The target is pilin from Vibrionaceae: MNEWKKGLVLFSAMLSPLAMADWQVDVNFEIDRAGKHQRAQSSVSLIPGEETILFENSQQHGVLIGKAELLEVTADEVKISLLIQEQCSDGKWRTIMSPVVQAGLNAPTSIECANTQRDELASLKVEITSV

The starting design is a 67-residue minibinder: MKKRRRIDIEIEIYRKGEEVYVRVSVNETISMRFSFPNERMFERNIGEAIANALSLLLKELKEEEEQ

Backbone model:
Amino acid sequence: MNEWKKGLVLFSAMLSPLAMADWQVDVNFEIDRAGKHQRAQSSVSLIPGEETILFENSQQHGVLIGKAELLEVTADEVKISLLIQEQCSDGKWRTIMSPVVQAGLNAPTSIECANTQRDELASLKVEITSV
Amino acid sequence: MKKRRRIDIEIEIYRKGEEVYVRVSVNETISMRFSFPNERMFERNIGEAIANALSLLLKELKEEEEQ
């Protein structure tokens, strides 16, 4: 049984002010490191120019945080900055990936990152919609 | 004893239907693979894809220096 289903409650930002379009991002993050697997899934609203926490998972082995910011927005495309990082048991933060991508609306983007020195494979799927 | 760094970048691009896949490998340490839905998105992103992979390598190298 996984505890990640708690993230499905975050759609309430879509009921915010009707004067401005909200940008919704759906993310699915997975990471395998030395035989250990972690997942995070989130659906949140973004405001251009504001850094938003996508997910934060605090467990015995550390903290996993995902953040996003819309850097540029046009009618049918966005430029999004993503940051996935973890706090290790020694208290230091490490960046797992920090991609900047341009994505069209309703078109998923997949990013995989392998780090051979850490026996680490991370996968990030991102889809952006306008509401 | 000066520290010079050589960074080797390998880029593989292949297409399947309309999708374009780009794998950027830097120094055989970091490998990032991006999937784009079409040629236009690939063209808009190829520069950033390379920068993304290189940026990760540079962060790893900086962490090594902090021992």
């Amino acid at each position: 049984m996984n505890e990640w289903k708690k993230g499905l409650v975050l759609f309430s930002a879509m009921l915010s002010p009707l004067a401005m379009a909200d940008w919704q991002v759906d993310v699915n993050f997975e990471i395998d490191r030395a035989g250990k697997h972690q997942r995070a899934q989130s659906s949140v609203s973004l405001i251009p120019g504001e850094e938003t926490i996508l997910f934060e998972n605090s467990q015995q082995h550390g903290v996993l945080i995902g953040k996003a910011e819309l850097l540029e927005v046009t009618a049918d495309e966005v430029k999004i900055s993503l940051l996935i990082q973890e706090q290790c048991s020694d208290g230091k933060w490490r960046t797992i990936m920090s991609p900047v991508v341009q994505a069209g609306l309703n078109a998923p983007t997949s990013i995989e990152c392998a780090n051979t020195q850490r026996d680490e494979l991370a996968s990030l799927k991102v889809e952006i919609t306008s509401v | 004893m000066k520290k010079r760094r050589r960074i080797d970048i390998e880029i593989e691009i292949y297409r399947k239907g309309e999708e374009v896949y780009v794998r950027v490998s830097v120094n055989e340490t970091i490998s990032m693979r991006f999937s784009f839905p079409n040629e236009r998105m690939f063209e808009r992103n190829i520069g950033e894809a390379i920068a993304n992979a290189l940026s990760l390598l540079l962060k790893e190298l900086k962490e090594e220096e902090e021992q």

The binder's third strand pairs with the target's S110 to T116 through backbone hydrogen bonds. Its helix lies across the target's T95 to A103, with charged side chains reaching E77, K79, R94 and R118. Throughout, residues numbered 77 or higher belong to the target, and all others to the binder.

Every structure and outcome here is a computed prediction, with no binding measurements behind it. Each design is built on and compared with the baseline, the best design so far.

Does E48L cost any predicted binding?

Result: No, predicted binding improves. E48, on the helix, forms a salt bridge with K79 and touches V100. Leucine gives up the charge but rests against K79, V100 and V101, while F36 picks up T109. A nonpolar side chain of this shape probably suits the valines better than a carboxylate does. E48L enters the baseline.

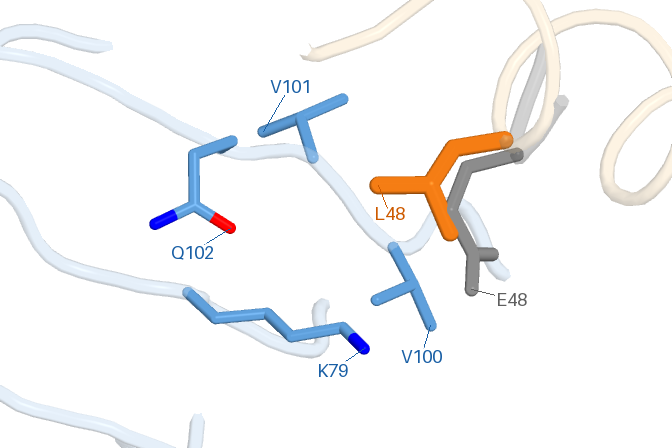
Close-up of E48L with the old side chain in gray, the new one in orange, and the target's K79, V100, V101 and Q102 in blue. Dashes in these pictures mark polar contacts in a single prediction; the discussion ignores those that don't recur across predictions.

Is T29I/L56F predicted to be better, worse or a tie?

Result: Better. On the strand, I29 keeps threonine's backbone bonds to T116 and its contact with Q117. On the helix, F56 covers I96 as well as M97, and nearby M32 gains P99 and I111. A fuller hydrophobic cluster may explain the gain, though neither mutation is tested alone. Both are carried forward.

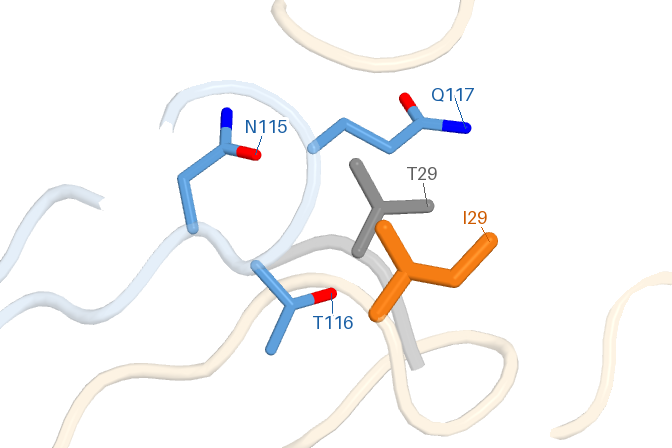
Close-up of T29I with the target's N115, T116 and Q117.

Does I30Y/S35T/R40H/R44M undermine the baseline in the model?

Result: No, it keeps pace. Y30 adds a hydrogen bond to Q117, and T35 preserves the backbone pairing with S110. Both helix arginines lose their salt bridges to E77, but H40 hydrogen-bonds to it and M44 lies against E77 and Q102. Either those charges matter little or gains offset losses. The baseline stays.

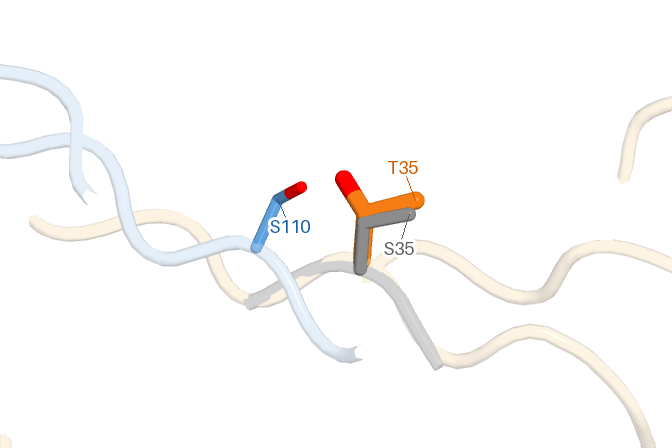
Close-up of S35T with the target's S110.

Is predicted binding lost with E28D/F34L/F36L/F56Y?

Result: Yes, it declines. The strand leucines only graze V101, I111 and T109, where the phenylalanines sit snugly. Y56 leaves I96 and M97 for C113 and N115, hydrogen-bonding to the latter, while the loop's D28 remains peripheral. Thinner hydrophobic packing is a plausible cause, and the design is dropped.

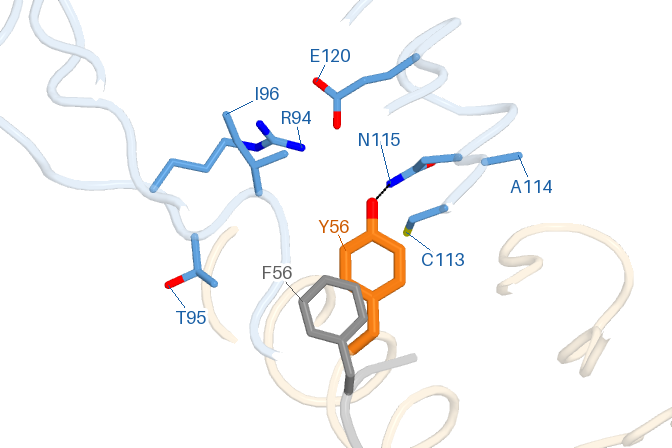
Close-up of F56Y with target residues including I96, C113 and N115.

Does E28D/S31R/F36L/R44K come at a cost in modelled binding?

Result: Yes, it falls. R31 keeps the backbone pairing with A114, K44 keeps the bridge to E77, and D28 gains a backbone bond to T116. However, L36 hardly reaches T109, M32 loses P99 and I111, and P37 loses P108. Looser packing along the strand may be responsible. The baseline is unchanged.

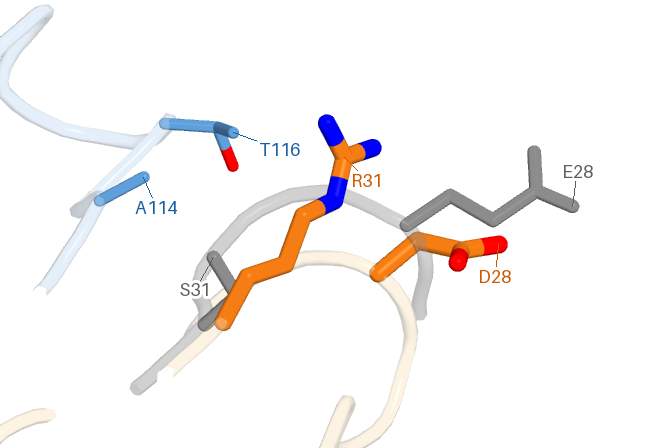
Close-up of S31R and E28D with the target's A114 and T116.

Where does the prediction put I30Q/S35N/F36L/E64P: better, worse or tied?

Result: Far worse. Q30 and N35 retain their predecessors' contacts, but L36 has no lasting hold on T109. P64 gives up glutamate's hydrogen bond to N115 and salt bridge to R118, and proline may also disturb the end of the helix. With losses at both ends of the interface, no single cause stands out. None of these mutations is kept.

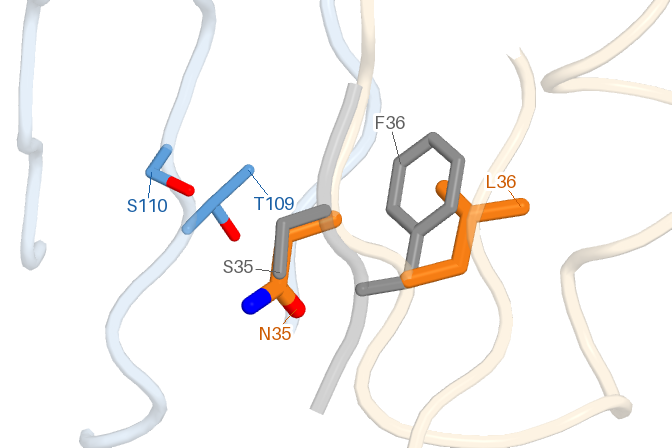
Close-up of S35N and F36L with the target's T109 and S110.

Is E28H/F36Y/P37N/L48M expected to erode what the baseline does well?

Result: Yes, severely. Y36 loses T109, and N37, in the loop after the strand, keeps A107 but loses P108. M48 still touches V100 and V101 and adds Q102, while H28 stays marginal. More polar side chains at 36 and 37 may fit this end of the site poorly, but the other mutations could contribute. The design is set aside.

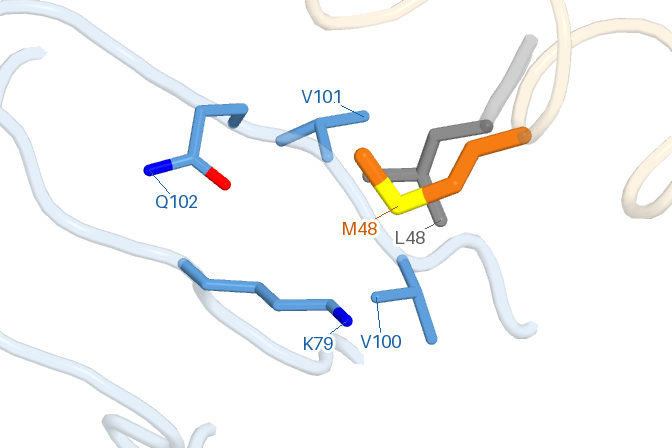
Close-up of L48M with the target's K79, V100, V101 and Q102.

Does the model lose binding with I30L/S35I/A49S/E60Q?

Result: No, predicted binding rises. L30 and I35 keep the existing contacts with N115 and S110. On the helix, S49 makes no lasting target contact, and Q60 only brushes its neighbors, much as glutamate does. Elsewhere, F56 gains C113 and N52 bonds to the V100 backbone. Isoleucine's preference for strands may help, but the mutated residues' own contacts do not explain the gain. All four join the baseline.

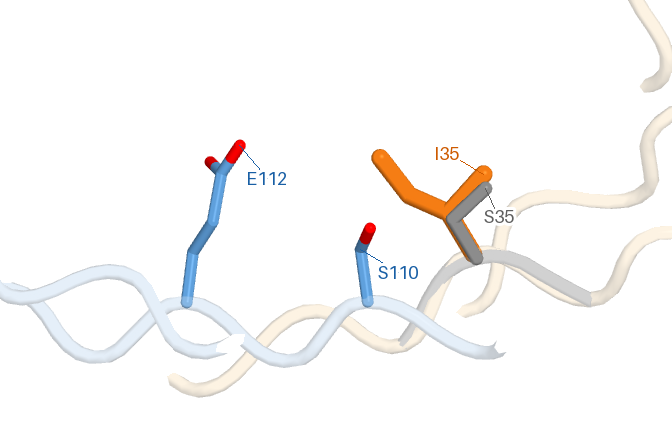
Close-up of S35I with the target's S110 and E112.

Is there a predicted price for S31M/R33F?

Result: Yes, a large one. Both strand positions keep their backbone bonds, to A114 and E112, though F33 cannot form arginine's salt bridge with E112. Neighbors also slip: M32 loses P99, F34 loses V101 and I35 loses side-chain contact with S110. The bulky hydrophobic pair may unsettle the strand's fit, and the salt bridge need not be the cause. The baseline stands.

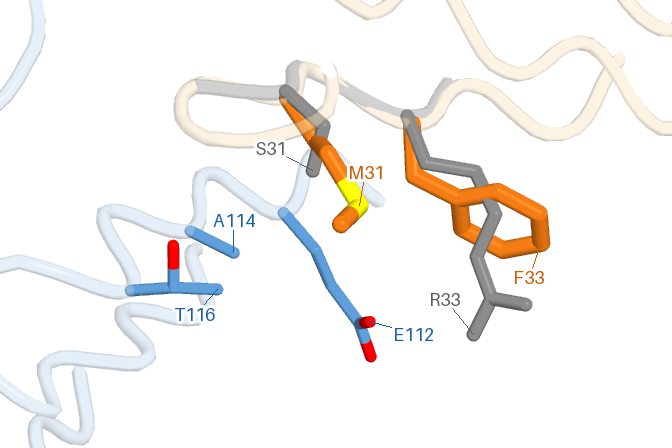
Close-up of R33F and S31M with the target's E112, A114 and T116.

Does I29T/M41E/F56L/Q60E compute as better, worse or a tie?

Result: Far worse. T29 matches isoleucine's contacts, and E60 makes salt bridges with R94 and R118. On the helix, E41 trades methionine's contact with A103 for A107 and a bond to the G104 backbone. L56 keeps only C113, releasing T95, I96 and M97. The new polar contacts apparently cannot repay the lost packing, so the design is dropped.

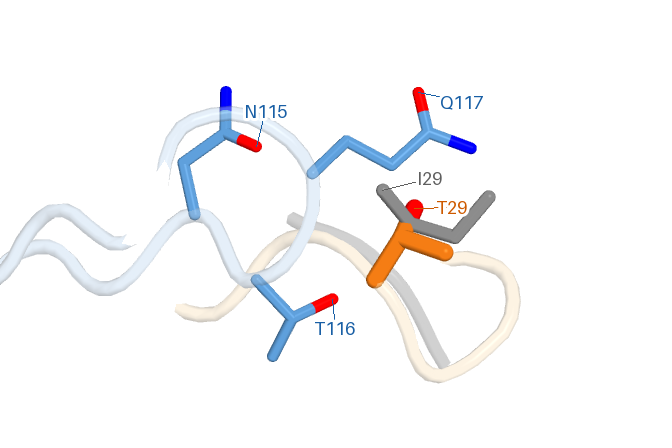
Close-up of I29T with the target's N115, T116 and Q117.

Does I35L/R40N/R44K/F56L weaken the baseline's predicted hold?

Result: Yes, it does. L35 and K44 preserve the main contacts at their positions, but the short N40 scarcely reaches E77. L56 touches I96 and M97 while missing T95 and C113, and M32 loses P99 and I111. Leucine again seems too small to span this patch, although it is not tested alone. Nothing is carried forward.

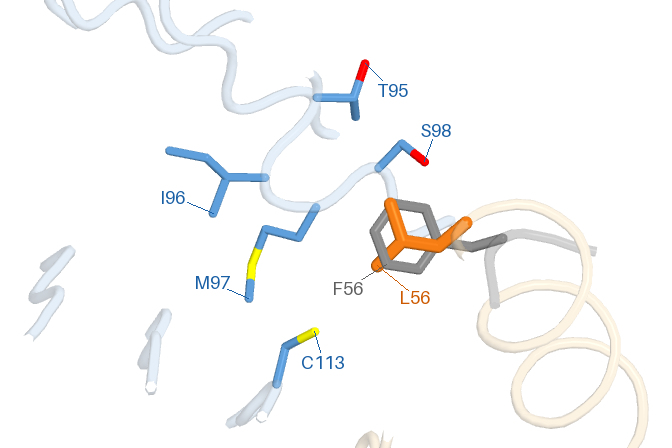
Close-up of F56L with the target's T95, I96, M97, S98 and C113.

Is modelled binding lost with E28Y/F34Y/I35F/F36I?

Result: Yes, it drops sharply. Y34 shifts from V101 to P99 while keeping I111. F35 adds contacts with T109, but I36 loses that residue, and Y28 remains at the fringe. L48 also loses V101, so the reshaped strand may disrupt packing shared with the helix. The baseline stays.

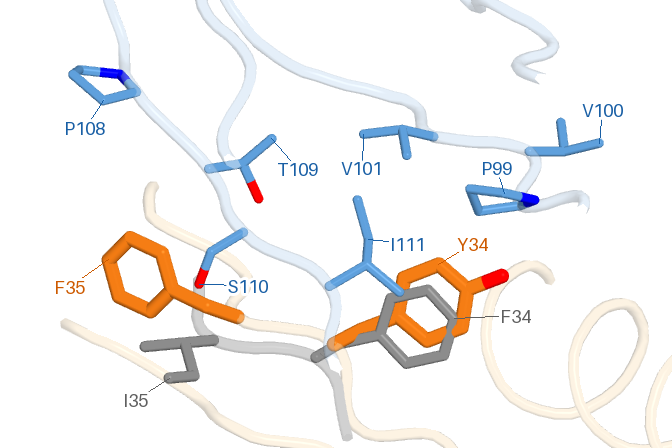
Close-up of F34Y and I35F with target residues including P99, V101, T109, S110 and I111.

Does R40Y cost anything in predicted binding?

Result: No, it holds about level. Tyrosine replaces the salt bridge to E77 with a hydrogen bond and side-chain packing. A neutral donor that reaches E77 appears sufficient, consistent with the earlier design containing H40. With no clear gain, R40 stays.

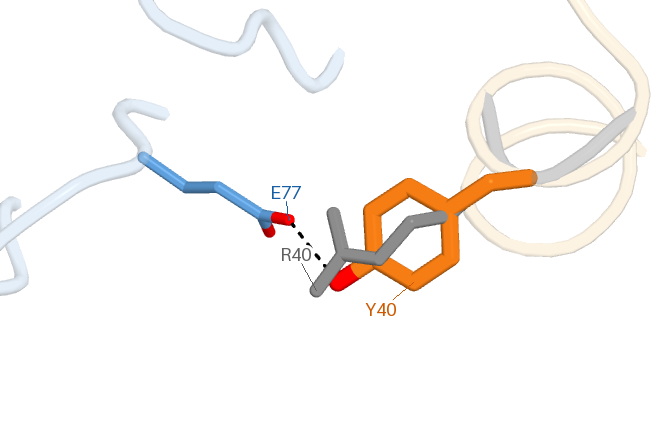
Close-up of R40Y with the target's E77.

Better, worse or tied: what is the prediction for N45L/L48M?

Result: Far worse. L45 still touches Q102 but cannot make asparagine's hydrogen bond to its backbone. M48 loses the close fit with V100 and V101, and F34, F36 and P37 each lose a contact. The missing bond, methionine's greater flexibility, or both may loosen the interface. Neither mutation is kept.

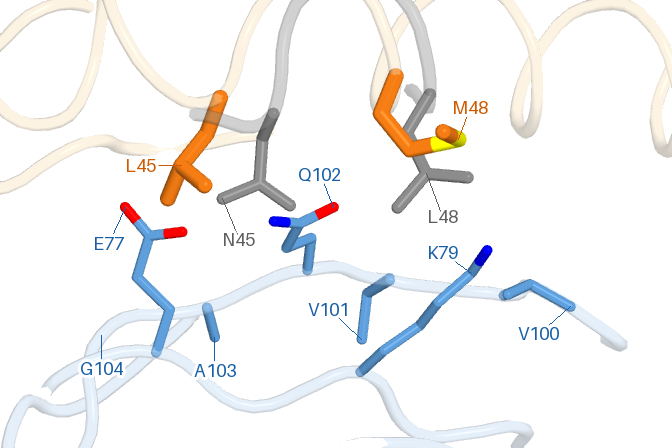
Close-up of N45L and L48M with target residues including V100, V101 and Q102.

Does R33E undermine the baseline's modelled binding?

Result: No, it stays about even. A salt bridge with E112 becomes a pair of nearby negative charges, and F56 loses C113, yet the backbone pairing survives. That pairing seems to matter more than charge here, so the lost bridge alone is unlikely to explain the S31M/R33F outcome. R33 remains.

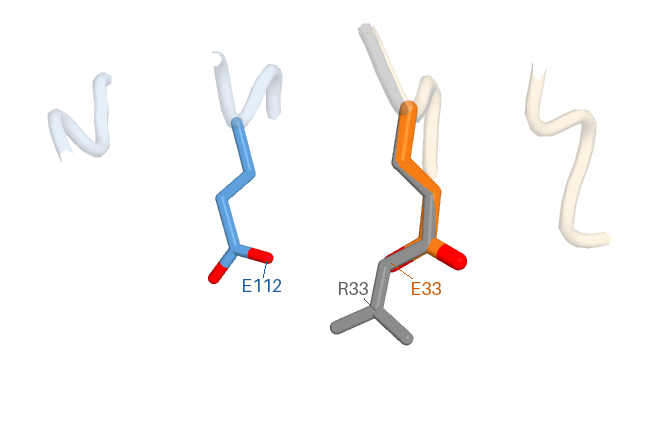
Close-up of R33E with the target's E112.

Is binding expected to be lost with L48V?

Result: Yes, by a wide margin. Valine only skims K79, V100 and Q102, and both it and F34 lose V101. As the sole mutation, it shows that being hydrophobic is not enough at 48. Valine is probably too short to fill the space, and it is also less suited to a helix. L48 stays.

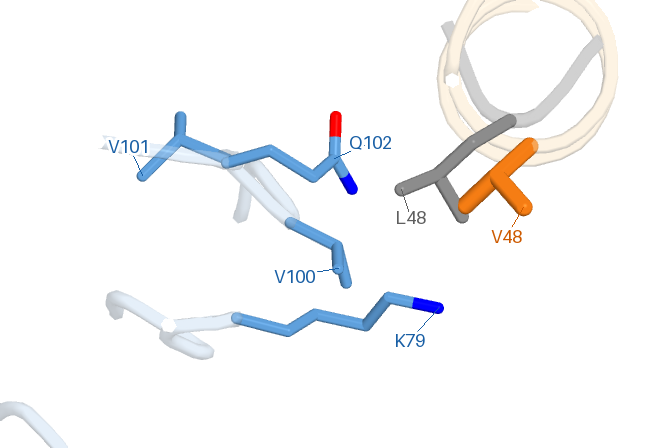
Close-up of L48V with the target's K79, V100, V101 and Q102.

Does E28L carry a cost in computed binding?

Result: No, it is about the same. Either side chain leaves this loop position only just in touch with T116, which probably explains the indifference. The earlier mutations at 28 therefore look less suspect than their companions. The baseline keeps E28.

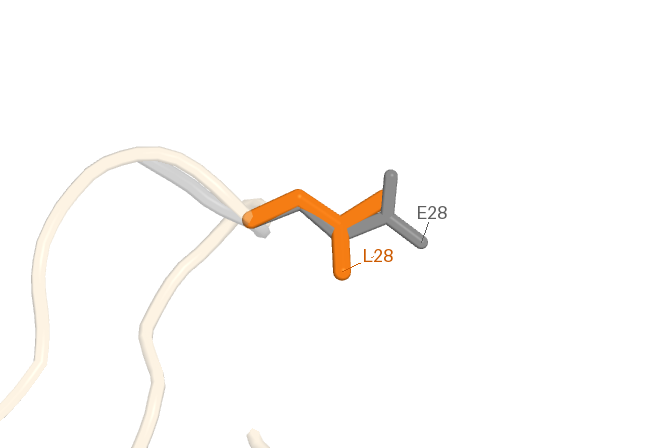
Close-up of E28L, with no target residue near enough to be drawn.

Is R44K predicted to be better, worse or a tie?

Result: A tie. Lysine keeps the salt bridge to E77 and lies against E77 and Q102, while F56 loses C113. Together with the earlier M44 design, this suggests that several long side chains can serve here. R44 stays.

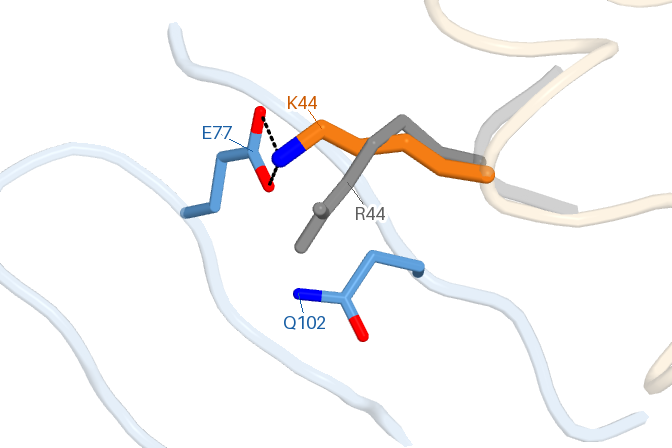
Close-up of R44K with the target's E77 and Q102.

The best design overall carries T29I/I30L/S35I/E48L/A49S/L56F/E60Q. It has a confidently modelled interface and is predicted to bind far better than the starting design.

Its sequence is: MKKRRRIDIEIEIYRKGEEVYVRVSVNEILSMRFIFPNERMFERNIGLSIANALSFLLKQLKEEEEQ

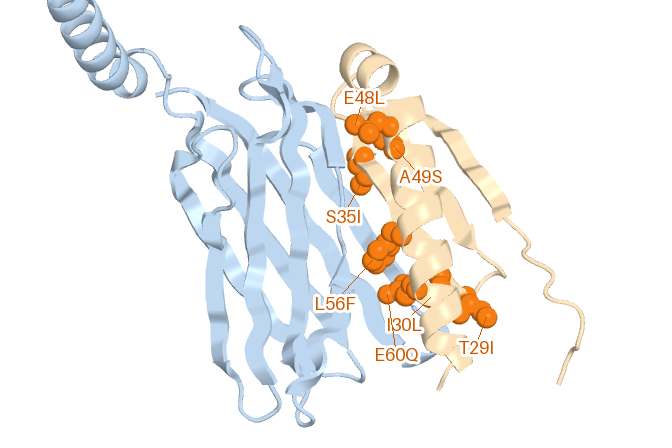
The whole final complex, with the target in pale blue, the binder in pale orange and side chains that differ from the start as orange spheres.

For this target, the predictions favor a strand paired with S110 to T116, backed by well-fitted hydrophobic side chains. The clearest preference is leucine at 48, against V100 and V101, where glutamate and valine each do worse as the only difference. Designs with several mutations also point to F56 across T95, I96, M97 and C113, F34 against V101 and I111, and F36 against T109. M32 and P37 extend this packing, and I29, L30 and I35 accompany gains without individual proof.

The favored polar contacts include N45 and N52 bonding to the target's backbone, and E64 reaching N115 and R118. Charge appears negotiable at 33, a long hydrogen-bond donor serves at 40, a long side chain serves at 44, and 28 seems tolerant. The predictions argue against shortening 48, replacing the phenylalanines, making 31 and 33 both bulky and hydrophobic, or giving up close packing for extra salt bridges.